Shaping a nanobody to a mixed hydrophobic and charged surface

A surface that places oily side chains beside charged ones sets a binder two tasks: it must cover the hydrocarbon closely, and it must give each charge it buries a partner to replace water. The bacterial UPF0250 protein PN36_04485 presents such a surface, and the binder here is a nanobody. All structures and outcomes below are computed predictions, with no affinity measurements behind them.

Target sequence: MNDEDIDLFDFPCEFSLKVMGKSADDFEVLIVKIVRRHCQDLGAVTTRSSKGGKYMSVTVAITAQSRIQLDALYTELSGHERVVMVL

Starting nanobody: EVQLVESGGGLVQAGGSLRLSCAASGSISNIYETGWYRQAPGKQRVVVASILVNGLISYSNSVKGRFTISRDNAKNTVYLQMNSLKPEDTAVYYCWLRTLRGDRYWGQGTQVTVSS

Folding the sequences together gives this model.
């Protein structure tokens, strides 16, 4: 009861997520494809390499429409074998 | 497998301040959301503040402008700075966290008592 979906966040809301993985030419495309399965309105997509070049990050701006949508997106990203971390 | 330990509660006069801490230990990975609830005597537990994995923060209307949630990811610790305390803020304060896998954890709670 006390830890049900009591949610302080109002939807729709602007949300920025950051996904890290090992550097690969197809990583940005992979992440954008996953995000598009959950969100039809993507904002800016920014890709950056780590200092050593071994890892890269993709930052995607979205408009989250519901807590269920946001939770599902993070679940898929965090469970993907190519994803090291999602923020 | 995760343990949450609150500290910083106590007795304070109205208008005063307290800072609560919640240290998380154990197999902590992929924290999705963390925050604070409180339960006043005879009332249901209600949300006070929460912070999402990307840093987005929200507060209940009753504490906006007076309370500040923050976290230190290196220490796996979340804080609640409570200023301008009122007798109505008297409650047991619980920290909680939710992992990306959906696991939820609660602390044991820390008593905050605000005297008039």

Residues are numbered sequentially along each chain, not by an antibody scheme. The target offers a hydrophobic patch around L8, F9 and F15, and a helix bearing R67, L70, D71, Y74 and S78. The nanobody meets the patch mainly with CDR2, and the helix mainly with CDR1 and CDR3. Each round mutates the best design so far, called the parent.

Round 1. Carrying L56D/S58T, the nanobody is predicted to bind far worse than the parent. In CDR2, L56 lies against target F9 and F15, while S58 touches L8 and F9 and hydrogen-bonds to the L8 backbone. The variant has no reliable pose. A carboxylate among aromatic rings is probably costly, and threonine may crowd position 58.

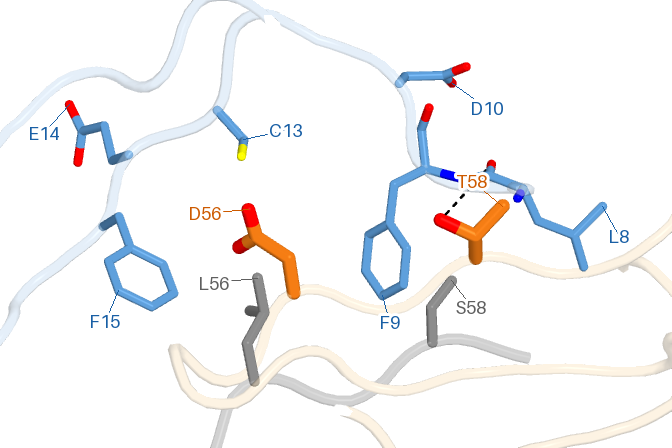
L56D/S58T near target L8, F9 and F15, with old side chains in gray, new ones in orange and target residues in blue. Only one of the repeated predictions is pictured each time, with dashes for its possible hydrogen bonds; the text follows the consensus of the predictions, so the two can differ.

Round 2. Binding after N54T/R98Y is predicted to be weaker than the parent's. In CDR2, T54 keeps target F15 and adds L70, but lacks the asparagine's hydrogen bond to the S16 backbone. In CDR3, R98 forms a salt bridge with target D71, whereas Y98 finds no lasting partner. The nanobody shifts, trading several contacts, and the gains apparently do not repay the losses.

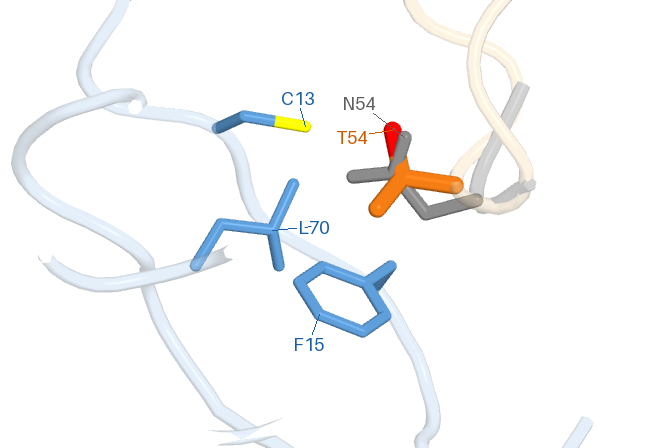
N54T near target F15 and L70, with the parent overlaid on the new pose.

Round 3. In the presence of Y32L/R98H, predicted binding appears greatly diminished. Y32, in CDR1, rests on target D71 and Y74 and hydrogen-bonds to D71. Leucine has no hydroxyl, and histidine is a short, mostly neutral substitute for R98. No convincing complex emerges, plausibly because D71 is deprived of both partners.

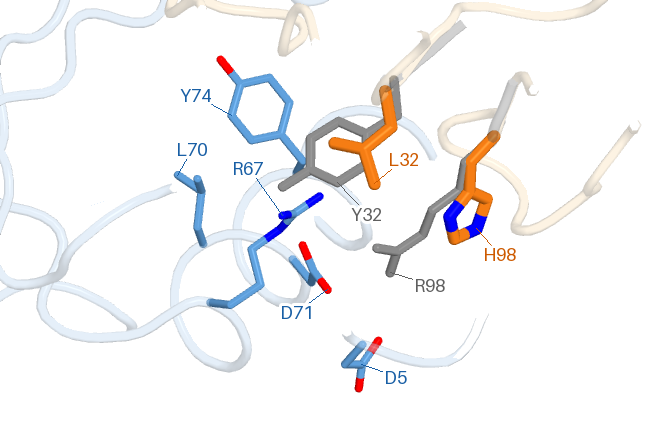
Y32L/R98H near target R67, D71 and Y74, overlaid on the parent's pose.

Round 4. For the L52E/S58F variant, the predicted affinity declines sharply. L52, in CDR2, covers target F9 and F15, so glutamate brings charge to a nonpolar spot, while phenylalanine demands much more room than S58. Either could explain why the pose becomes uncertain.

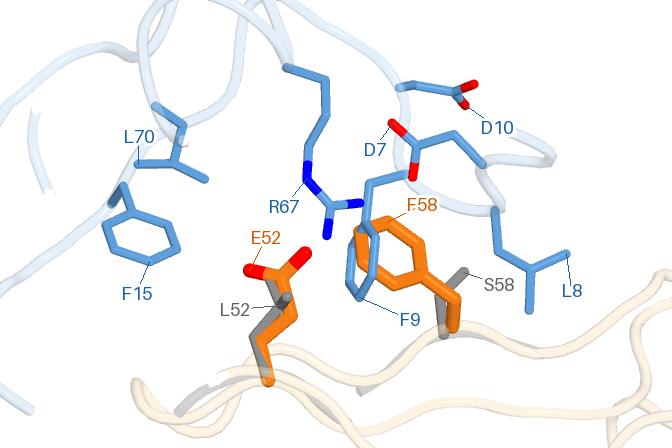
L52E/S58F near target L8, F9 and F15, overlaid on the parent's pose.

Round 5. Carrying S50G/S58I, the nanobody is expected to bind much more weakly than the parent. S50, in CDR2, only grazes target L8 and F9, and glycine offers them still less. No dependable pose is found. Isoleucine suits these neighbors chemically, but three failures with larger residues at 58 suggest that space is tight.

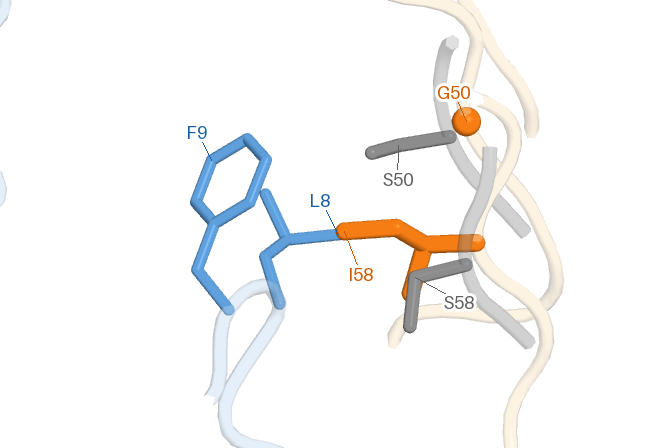
S50G/S58I beside target L8 and F9.

Round 6. Modelled binding after L56I/L100W is far poorer than the parent's. L100, in CDR3, sits on target Y74 and S78, and L56 on F9 and F15. Both replacements are hydrophobic, yet the variant has no trustworthy pose. Shape may be the difficulty, since isoleucine branches nearer the backbone and tryptophan is broad and rigid.

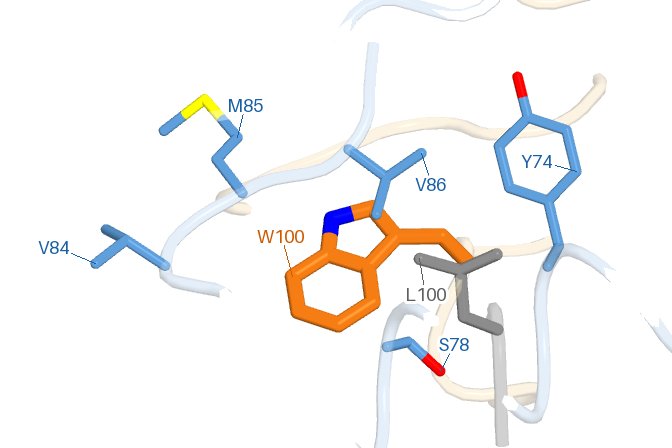
L100W near target Y74, S78 and V86.

Round 7. In the presence of S50P/L100M, predicted binding appears enhanced. P50 presses against target L8 and F9, which serine hardly reaches. M100 retains Y74 and S78, extends to V86, and hydrogen-bonds through its backbone to T75. Proline's ring and methionine's flexible chain both seem to improve the fit, though their shares cannot be separated. This variant becomes the parent.

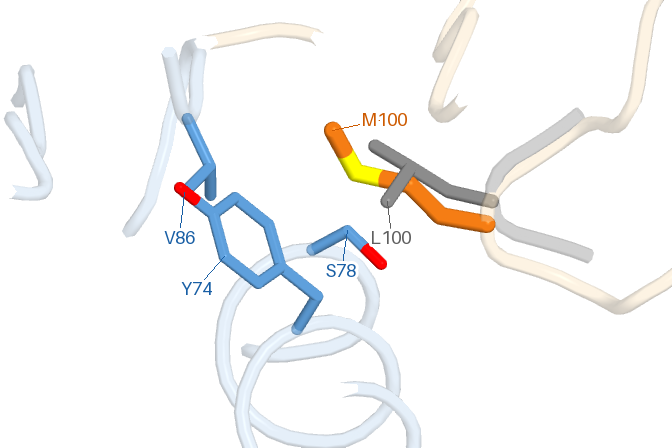
L100M beside target Y74, S78 and V86.

Round 8. For the Y32W/E33D variant, the computed affinity falls steeply. In this parent, Y32 hydrogen-bonds to target D71, including its backbone, and its CDR1 neighbor E33 forms a salt bridge with R67. The variant's pose is unresolved. Tryptophan cannot place a donor where tyrosine does, and aspartate, one carbon shorter than glutamate, may fall short of R67.

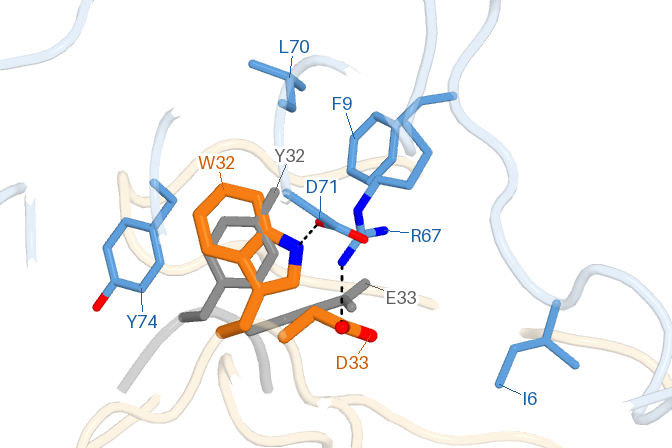
Y32W/E33D near target R67, D71 and Y74.

Round 9. Carrying V53W/M100K, the nanobody is predicted to bind far less well than the parent. V53, in CDR2, nestles against target Y74 and L87, where tryptophan may be too large. Lysine is flexible like methionine, but brings a charge toward Y74 and V86. Without a reliable pose, these explanations remain tentative.

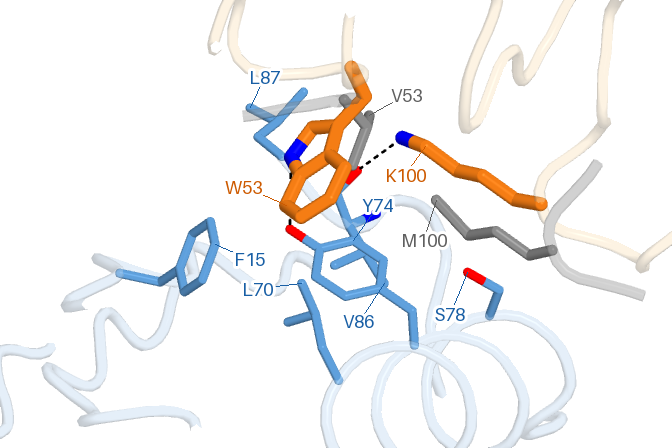
V53W/M100K near target Y74, V86 and L87.

Round 10. Binding after P50W/L56P is expected to be much weaker than the parent's, and no clear pose forms. Tryptophan adds a rigid double ring where P50 meets target L8 and F9. Proline at 56 shortens the reach toward F9 and F15 and may distort CDR2.

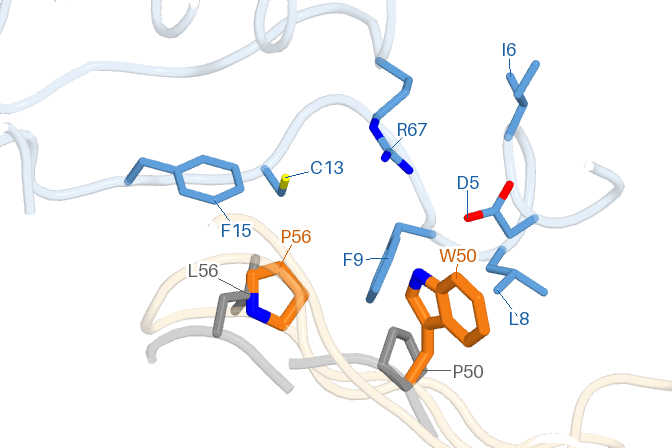
P50W/L56P near target L8, F9 and F15.

Round 11. In the presence of Y32F/R98I, modelled binding appears severely diminished. Phenylalanine preserves the ring of Y32 but drops its hydroxyl, and isoleucine cannot form the salt bridge of R98. As in round 3, both polar partners of target D71 are removed and no credible pose remains.

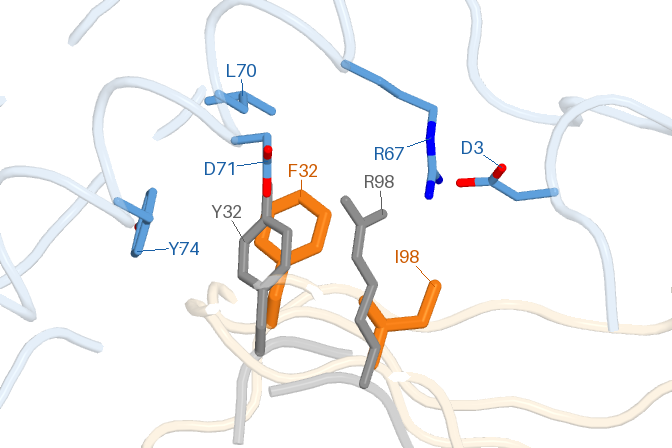
Y32F/R98I near target R67, D71 and Y74.

Round 12. For the P50R/S58G variant, the predicted affinity improves. R50 lies against target L8, though close to the like charge of R67, and G58 gives up serine's hydrogen bond and only brushes L8 and F9. The nanobody shifts: L52 and L56 leave target F15, N54 loses its bond to S16, and L56 gains F11 and C13. These contacts do not readily explain the gain, although glycine may allow room to settle differently. Both mutations pass into the new parent.

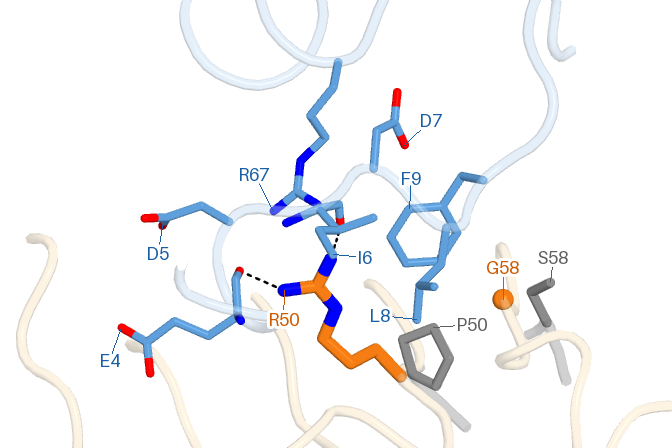
P50R/S58G near target L8, F9 and R67.

Round 13. Carrying Y32F/L56M, the nanobody is computed to bind far worse than the parent. F32 keeps target Y74 but loses D71, hydrogen bond included. M56 holds F9 and C13 and exchanges F11 for F15. New contacts with target D3 and I6 do not compensate. Since R98 is unchanged, suspicion falls on the missing hydroxyl, though L56M may contribute.

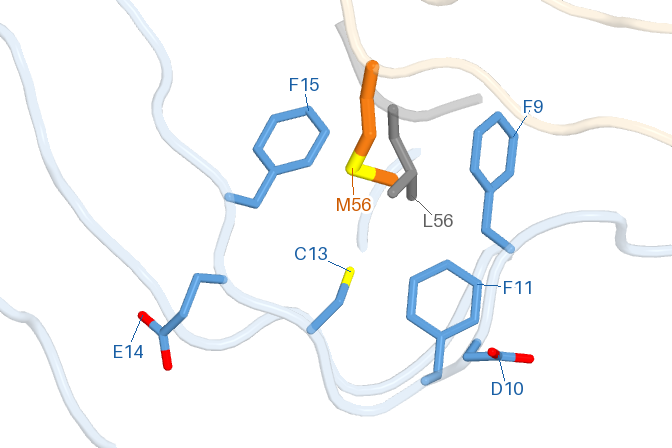
L56M among target F9, F11, C13 and F15.

Round 14. Predicted binding after L52I/Y59M is better than the parent's. L52 now contacts only target F9, whereas I52 also reaches R67 and L70, linking the patch to the helix. Position 59, also in CDR2, just skims L8 with either side chain. The isoleucine is thus the likelier source of the gain, but it is not tested alone. Both mutations are kept in the new parent.

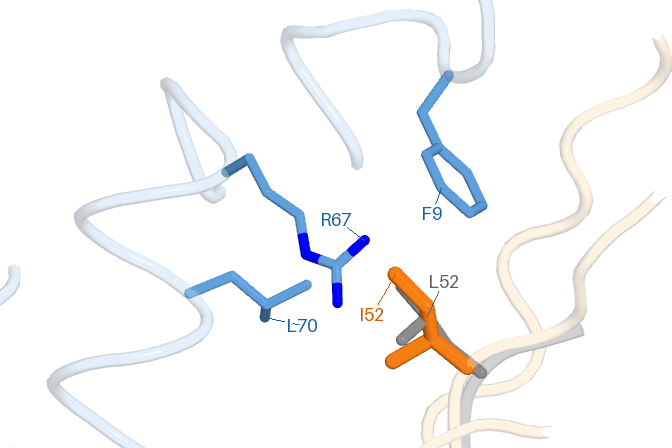
L52I beside target F9, R67 and L70.

Round 15. In the presence of Y32T/I57L, computed binding appears greatly reduced, with no settled pose. I57, in CDR2, has only marginal contact with target F9. Threonine retains a hydroxyl at 32, but is probably too short to reach D71 or cover Y74 as tyrosine does.

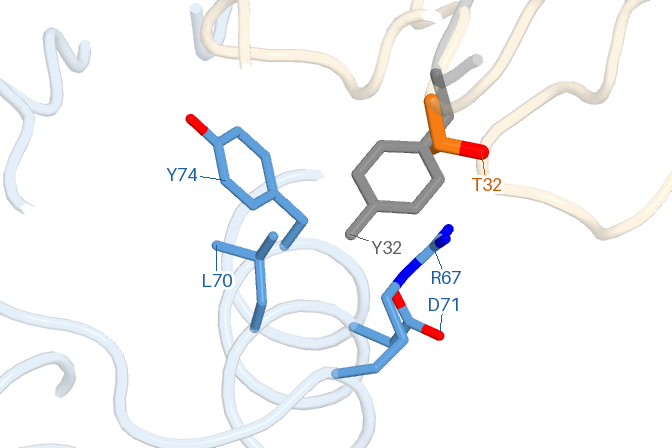
Y32T near target D71 and Y74, overlaid on the parent's pose.

Round 16. For the Y32W/N54P variant, the modelled affinity drops sharply. W32 contacts target L70 and Y74 but makes no hydrogen bond to D71, and P54 loses the asparagine's hold on F15. I52 also parts from target R67 and L70, and V53 from Y74, suggesting that the indole or the proline displaces CDR2.

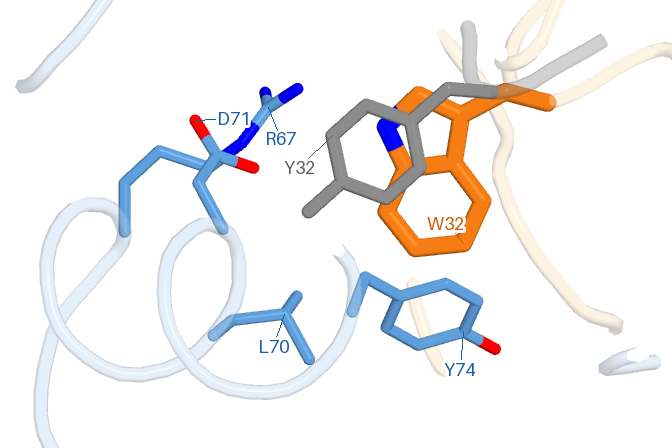
Y32W beside target L70, D71 and Y74.

Round 17. Carrying Y32M/L56F, the nanobody is predicted to bind much worse than the parent. M32 lies against target L70, D71 and Y74, yet lacks tyrosine's hydrogen bond. F56 keeps F9 and C13 and trades F11 for F15, while M100 regains its backbone bond to T75. Nonpolar contact seems a poor substitute for a polar partner to D71, although L56F may share responsibility.

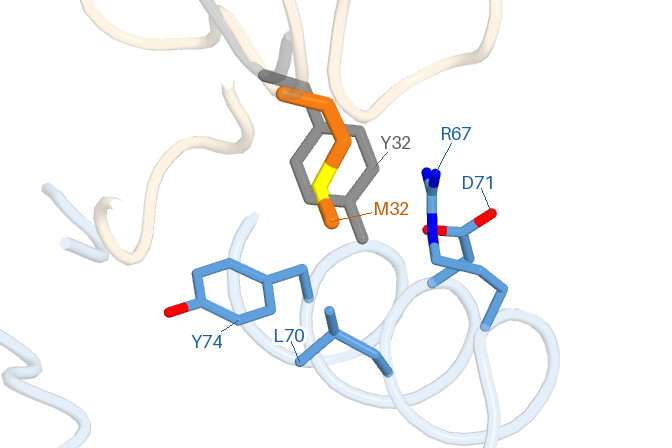
Y32M beside target L70, D71 and Y74.

The best design is that of round 14, which differs from the start by S50R/L52I/S58G/Y59M/L100M. It has a confidently modelled interface and is predicted to bind far better than the starting nanobody.

Final nanobody: EVQLVESGGGLVQAGGSLRLSCAASGSISNIYETGWYRQAPGKQRVVVARIIVNGLIGMSNSVKGRFTISRDNAKNTVYLQMNSLKPEDTAVYYCWLRTMRGDRYWGQGTQVTVSS

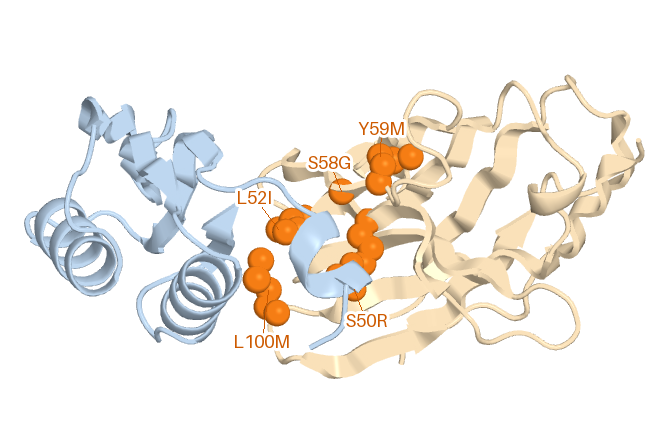
The final complex, with the target in pale blue, the nanobody in pale orange and the side chains that differ from the start as orange spheres.

For this target, the predictions favor a polar anchor on the helix, flanked by well-fitted hydrophobic side chains. Nanobody Y32 and R98 partner target D71, and E33 pairs with R67. Every variant replacing one of these fares worse, though always with a second mutation present. The hydrophobic contacts favor moderate size: isoleucine at 52 for target F9 and L70, valine at 53 for Y74 and L87, leucine at 56 for F9, F11 and C13, and methionine at 100 for Y74, S78 and V86. N54 touches target F15 and framework V47 touches L8. Position 50 accepts proline or, with glycine at 58, arginine against L8 and F9.

The predictions argue against stripping D71 of its partners, placing charges at 52, 56 or 100, enlarging 58 beyond serine, and introducing tryptophan at 32, 50, 53 or 100 or proline at 54 or 56.